# Recognizing a mixed aromatic and acidic surface on a response regulator

Exposed aromatic rings and charged side chains make conflicting demands on a binding partner. The rings benefit from being covered, whereas the charges need new polar partners to replace any water they lose. This site on a response regulator from Paracoccus presents both side by side to a helical minibinder of 70 residues.

Target sequence: MMYRIMIVEDEYWTAMHLANEARDRRAIVLGPISSIEKAVKFLEGPEPPDVAILDIQLRFDEVFPLADMMREARIPFIFATGYEPEDLPERFSDVPHFVKPFMGGECIEAVLDLAAAKRAAE

Starting binder: SEDDFDFLTPEEKELFDRGFPRVMALARAAGGDREGKKRARRAHRRIRRAYRIYQTDRDAGQEFIIAFLQ

The two are predicted to dock like this:
Amino acid sequence: MMYRIMIVEDEYWTAMHLANEARDRRAIVLGPISSIEKAVKFLEGPEPPDVAILDIQLRFDEVFPLADMMREARIPFIFATGYEPEDLPERFSDVPHFVKPFMGGECIEAVLDLAAAKRAAE
Amino acid sequence: SEDDFDFLTPEEKELFDRGFPRVMALARAAGGDREGKKRARRAHRRIRRAYRIYQTDRDAGQEFIIAFLQ
């Protein structure tokens, strides 16, 4: 059983670390990508992600519209960012949040737990 | 794959990869006590600033990243 994890992150070390940790746990990595446009292509494509890890501090884009789209699509996600939870819009206060720097394995385990919980509820 | 790091040469990726032990040390310190967490977050802000410099001036950013690895 292999989950598809979309990683939206523009910082090289974090992106590669998360991707490596995901692959070590036998997940399929979509990305890592740093553009909202590419993330939307995955969402609208034939094989969408099971779960996502979203950085808020993208170079050119704000991630919140993407997060709204994922919520509407019922795709669980977490934030992995330099922002504290209090700095996020209230509508995302229930979203799991990892503050950089963090251990990528813990982040990947959390996102895989979300994917597994969603699949069990279906 | 459609990752956004294809603009890096193999040599640049190797340079950045040598930074993983240092970045991982910061991540471990951030899981520690209050003072360790503060130091780790401060250090991460410095490397993030270097990365942002790299995105606008590749040679200057590389020099800062190389210094970080030492």

All structures and binding changes here come from computational prediction, with no laboratory measurement. Each step mutates the parent, meaning the best binder so far.

## The aromatic patch and its borders

The first step is D17Y, at a helix 1 aspartate that lies against target Tyr12 and hydrogen-bonds to it. In the complex, this is predicted to be an affinity-reducing change, and the parent stays. No reliable pose emerges, but a bulky, rigid ring may fit poorly beside the target's own.

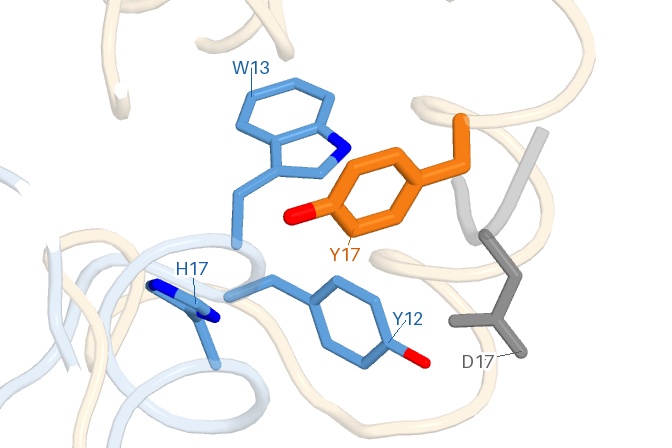
D17Y overlaid on the parent's pose near target Tyr12, Trp13 and His17, with the old side chain gray, the new one orange and target residues blue. Here and below, any dashes link polar atoms that lie close in one sampled model; the description keeps to bonds found in a majority of the models.

In K13L/D17E/A40V, binder Lys13 and Asp17 originally touch target Tyr12, while binder Ala40 grazes target Pro101. With these mutations, the binder is expected to bind far more loosely. Its placement is uncertain, and the loss cannot be assigned to any one of them.

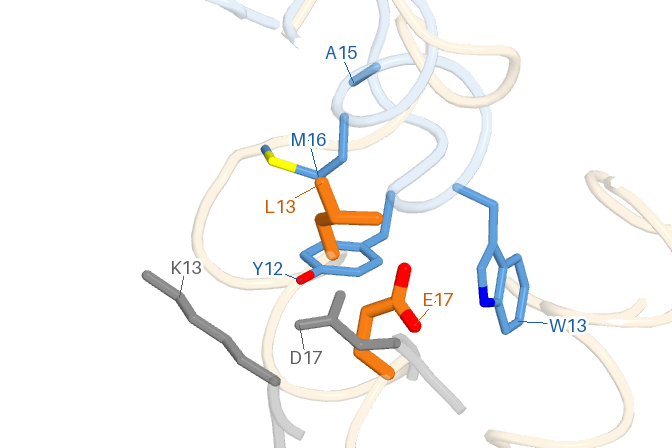
D17E and K13L overlaid on the parent's pose near target Tyr12, Trp13, Ala15 and Met16.

Q55N shortens a helix 2 glutamine that rests against target Arg59. Once it is made, the modelled interaction is undermined. There is no dependable structure to inspect, but since the amide is retained, lost reach is a plausible cause.

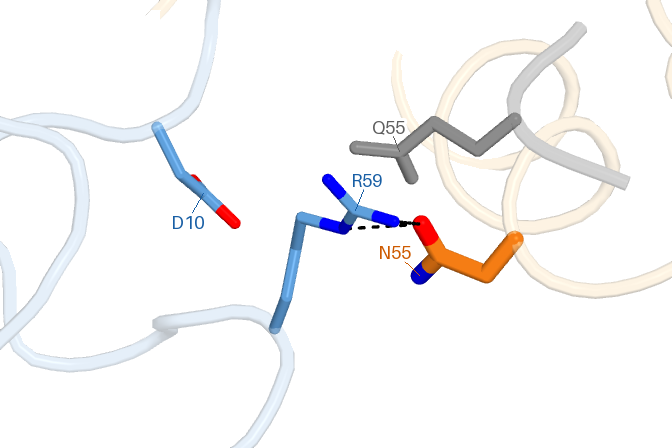
Q55N beside target Asp10 and Arg59.

F5I/A27E/H44D spans the site. Binder Phe5 lies over target Asp10, Glu11, Tyr12, Ala15 and Met16, and binder Ala27 meets the target's Pro101–Met103 loop. Binder His44 hydrogen-bonds to target Glu11 and touches target Lys100 and Pro101. Put simply, the variant is predicted to stick far less tightly. Its geometry is unresolved, though new carboxylates facing a nonpolar loop and a glutamate could be costly, as could losing the phenyl ring.

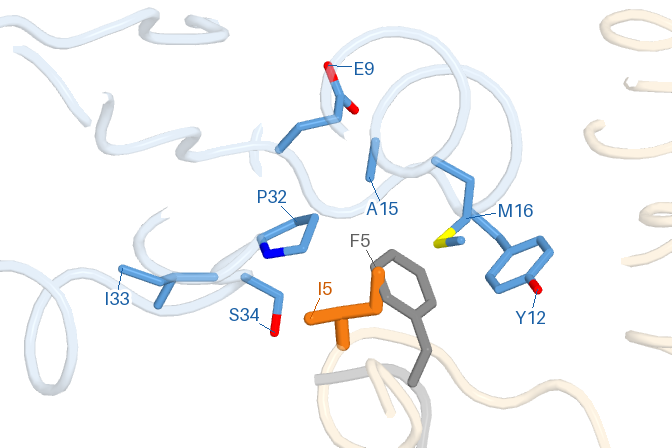
F5I among target Tyr12, Ala15, Met16 and Pro32.

F20A/A30I alters binder Phe20, which contacts target Trp13 and His17, and binder Ala30, which contacts target Pro101. Engineered into the parent, the pair greatly loosens predicted binding. Without a trustworthy pose, uncovering the tryptophan and crowding the proline both remain possible explanations.

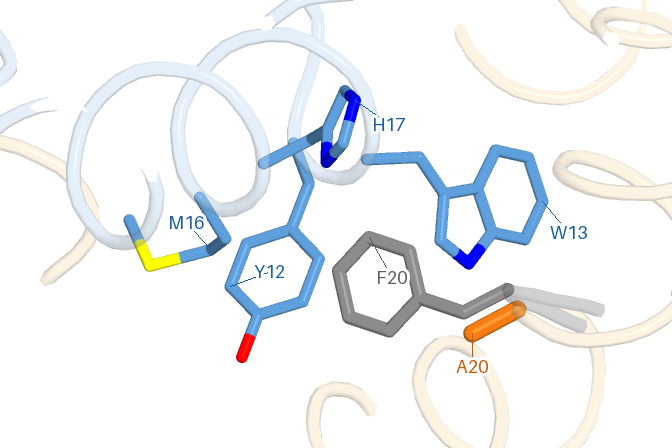
F20A beside target Tyr12, Trp13, Met16 and His17.

F5H changes only the binder's loop phenylalanine, which covers the target around Tyr12 and Ala15. It seems to diminish computed affinity. The histidine hydrogen-bonds to the backbone of target Glu9 and Asp10 but gives up target Ala15 and Met16, and binder Asp4 loses its backbone bond to target Pro32. The new polar contacts apparently do not repay the loss of a larger, more hydrophobic ring.

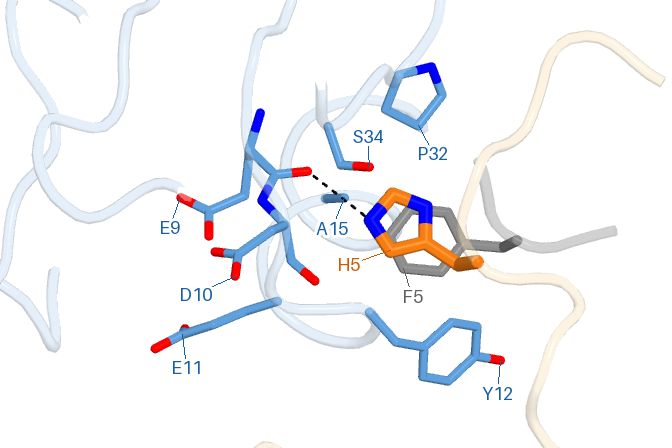
F5H among target Glu9, Asp10, Tyr12 and Ala15.

I65W enlarges a helix 3 residue that has no lasting contact with the target. The change is predicted to be affinity-neutral and is not kept. The new ring reaches target Trp13, but binder Phe20 loses its contact there, suggesting that one interaction is traded for another.

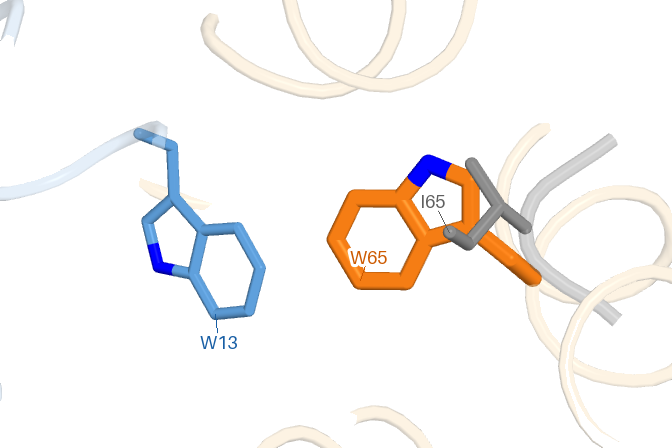
I65W beside target Trp13.

In D3G/L8E/F16R, binder Asp3 initially brushes target Pro32, binder Leu8 touches target Tyr12, and binder Phe16 lies against target Tyr12 and Trp13. The resulting binder is expected to hold the target much more loosely. It cannot be placed with confidence, though replacing the rings' nonpolar cover with charges is a likely liability.

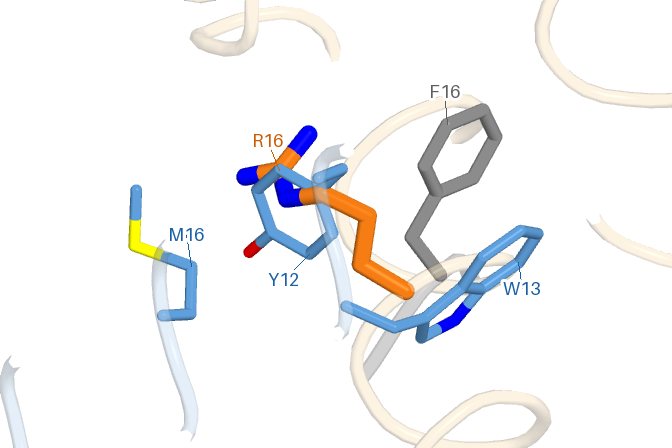
F16R overlaid on the parent's pose near target Tyr12, Trp13 and Met16.

## The junction of target Glu11 and Pro101

L26I/H44N, still made on the starting design, changes a leucine that skims target Pro101 and the histidine bonded to target Glu11. The predicted interaction is weakened. The pose is uncertain and the mutations are not separated, but asparagine may be too small to bridge the glutamate and the neighboring loop.

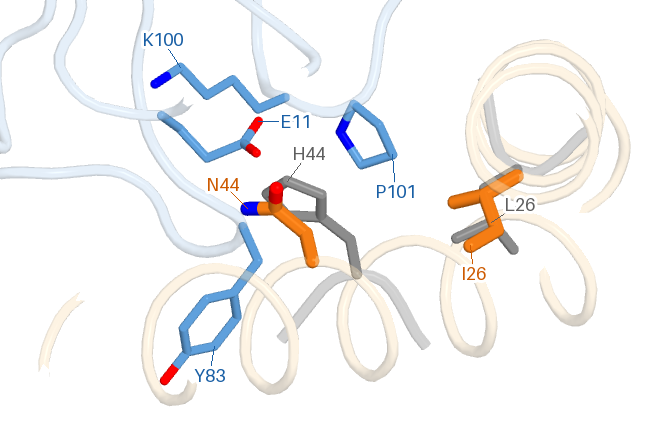
H44N and L26I near target Glu11, Tyr83, Lys100 and Pro101.

D17K/A40G/H44F replaces the binder's hydrogen-bonding partners for target Tyr12 and Glu11, along with the alanine near target Pro101. In short, this binder is predicted to stick much less tightly. No clear arrangement emerges. Phenylalanine cannot donate a side-chain hydrogen bond, but helix destabilization by glycine or the charge reversal could also contribute.

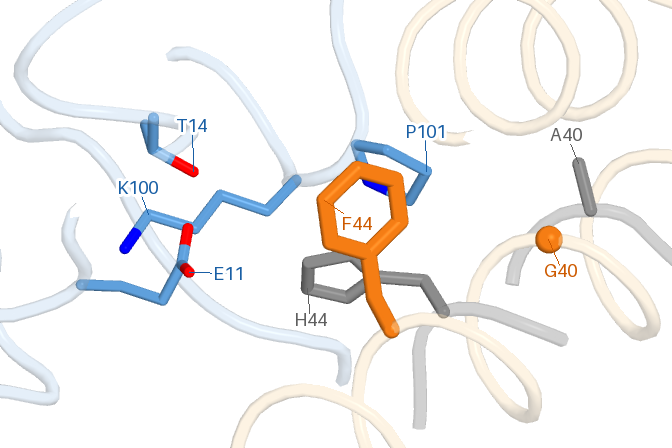
H44F and A40G near target Glu11, Thr14, Lys100 and Pro101.

H44Y alone replaces the histidine that bridges target Glu11, Lys100 and Pro101. This mutation tightens modelled binding, and the variant becomes the parent. The tyrosine keeps those contacts and adds a hydrogen bond to target Trp13. A ring bearing a polar group probably suits this junction because it can both cover the loop and satisfy the carboxylate.

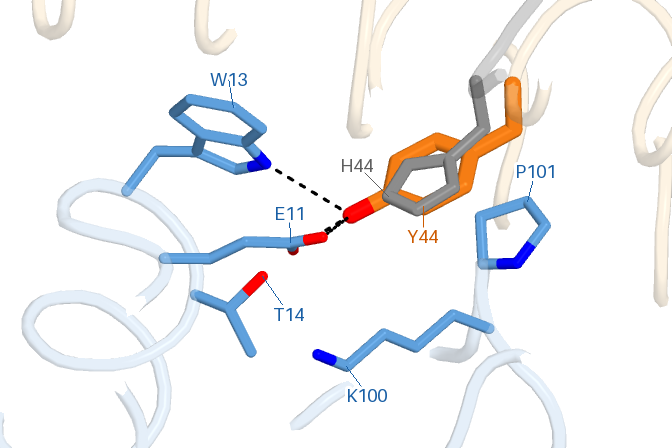
H44Y among target Glu11, Trp13, Lys100 and Pro101.

## The surfaces around target Glu9 and Asp10

F5Y/I47L changes the phenylalanine lying across target Tyr12, Ala15 and Met16, and an isoleucine against target Trp13. The pair appears to enhance predicted affinity and is carried forward. Binder Tyr5 retains those nonpolar contacts, hydrogen-bonds to the backbone of target Glu9 and reaches target Pro32 and Ser34. Binder Leu47 still touches the tryptophan, and binder Asp3 gains a salt bridge to target Lys38. The hydroxyl may anchor the ring without sacrificing coverage, although this step does not isolate it.

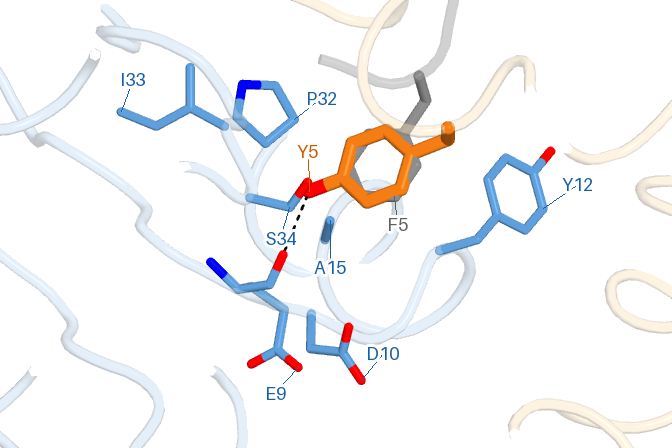
F5Y among target Glu9, Tyr12, Ala15, Pro32 and Ser34.

Next comes A27L/Y44H/Q55K. In this parent, binder Ala27 and Gln55 only graze target Pro101 and Asp10, respectively, while binder Tyr44 hydrogen-bonds to target Glu11 and Gln57. The combination is computed to be affinity-enhancing and becomes the parent.

Binder Leu27 lies against target Pro101, Phe102 and Met103, and binder Lys55 forms a salt bridge with target Asp10. The restored histidine keeps the bond to target Glu11. Fuller nonpolar contact and charge pairing plausibly explain the gain, so it does not show that histidine is preferable to tyrosine.

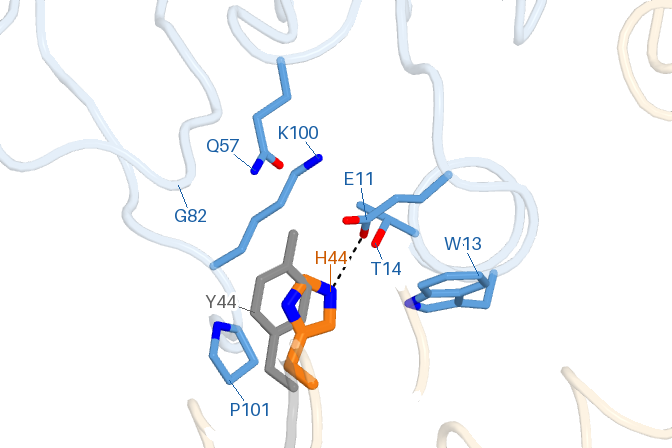
Y44H among target Glu11, Trp13, Gln57, Lys100 and Pro101.

F20H/H44Y exchanges the binder ring on target Trp13 and His17 and the one bonded to target Glu11. The variant is expected to bind as before, so the parent stays. Binder His20 keeps the same neighbors, and binder Tyr44 bonds to target Glu11 and Gln57. Both positions may accept alternative rings, though opposing effects could also cancel.

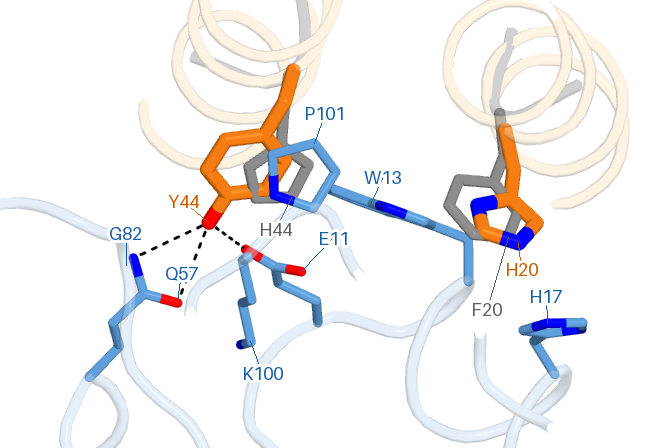
H44Y and F20H near target Glu11, Trp13, His17 and Gln57.

## The rim around target Met16

E2D/D17L shortens a glutamate that touches target Met16 and pairs with target Arg23, and replaces the aspartate bonded to target Tyr12. The modelled interaction is preserved at about the level of the parent, which is retained. The backbone of binder Asp2 bonds to target Lys38, while binder Leu17 contacts target Tyr12, Trp13 and Met16. Added nonpolar contact may offset the lost polar ones.

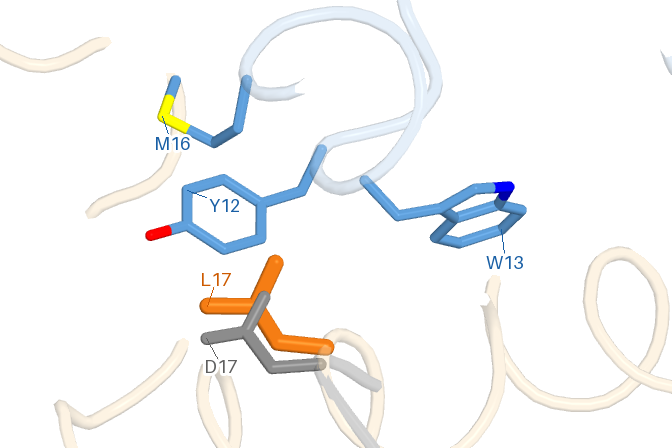
D17L beside target Tyr12, Trp13 and Met16.

E2D alone shortens the same partner of target Met16 and Arg23. Put simply, the binder is predicted to stick much as before, and the mutation is set aside. The aspartate makes no persistent contact, suggesting that this peripheral salt bridge contributes little.

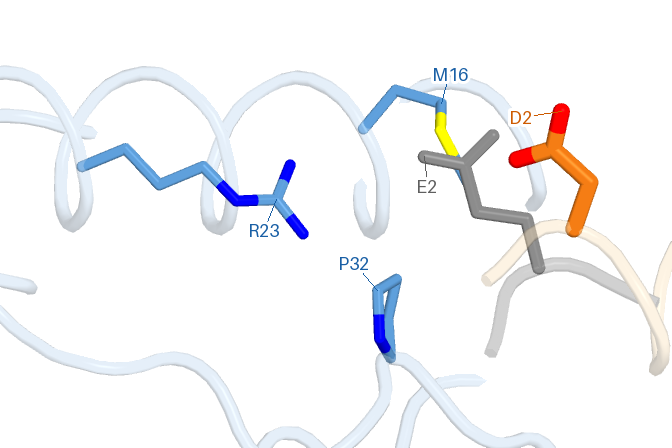
E2D near target Met16, Arg23 and Pro32.

D17L alone replaces the carboxylate bonded to target Tyr12. Engineered into the parent, it preserves predicted binding and is not adopted. Leucine again meets target Tyr12, Trp13 and Met16. The hydrogen bond thus looks replaceable, which supports size or shape as the difficulty with D17Y.

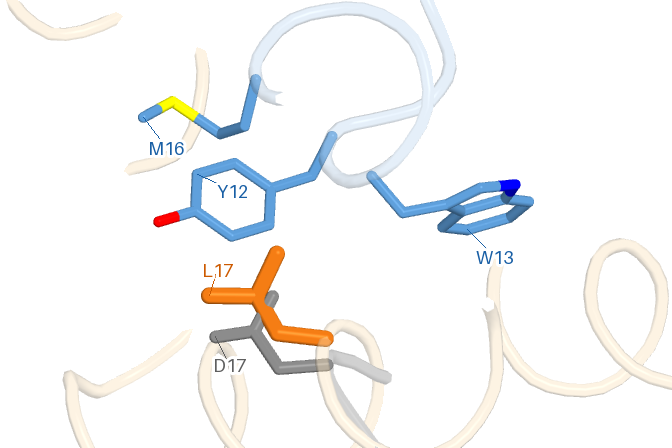
D17L with target Tyr12, Trp13 and Met16.

E2D/Y5F/P21A changes the glutamate paired with target Arg23, the tyrosine now bonded to the backbone of target Glu9 and Ile33, and a proline with no regular target contact. It seems to leave computed affinity intact, and the parent stands. Binder Asp2 and Ala21 make no lasting contacts, while binder Phe5 lacks the hydroxyl's bonds but still covers target Tyr12, Ala15 and Met16. The ring may therefore matter more than the hydroxyl, a caution against crediting F5Y alone for the earlier gain.

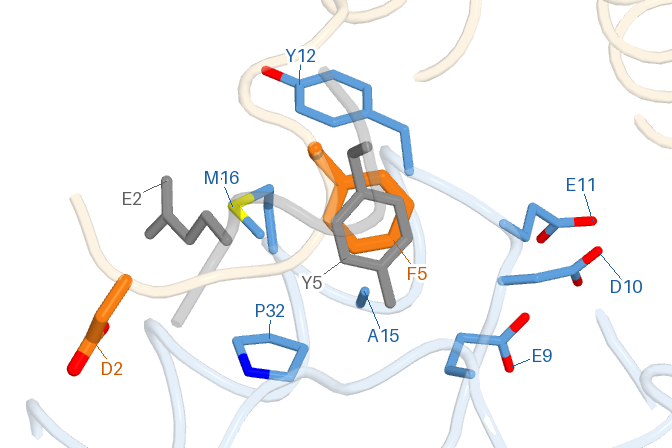
Y5F and E2D near target Glu9, Tyr12, Ala15 and Met16.

## The interface as a whole

The best design comes from the A27L/Y44H/Q55K step and differs from the start by F5Y/A27L/I47L/Q55K. It has a confidently modelled interface and is predicted to bind far better than the starting binder.

Final binder: SEDDYDFLTPEEKELFDRGFPRVMALLRAAGGDREGKKRARRAHRRLRRAYRIYKTDRDAGQEFIIAFLQ

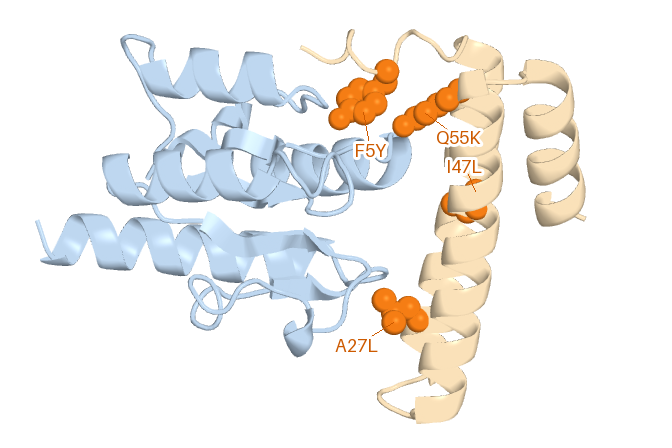
The final complex, with the target pale blue, the binder pale orange and side chains that differ from the start as orange spheres.

The predictions favor a largely nonpolar cover for target Tyr12 and Trp13, supplied by binder Leu8, Phe16, Phe20, Leu47 and Tyr51, with tyrosine or phenylalanine at position 5. At binder position 44 they favor a hydrogen-bonding ring, histidine or tyrosine, facing target Glu11. Leucine at 27 against the target's Pro101–Met103 loop and lysine at 55 beside target Asp10 are supported jointly, though not separately.

Binder position 2 tolerates either acidic residue, and position 17 accepts aspartate or leucine. The predictions argue directly against tyrosine at 17, histidine at 5 and asparagine at 55. On the less specific evidence of combined mutations, they also discourage charges at 8, 16 and 27, removal of the ring at 20, and a side chain at 44 that lacks either the ring or the hydrogen-bond donor.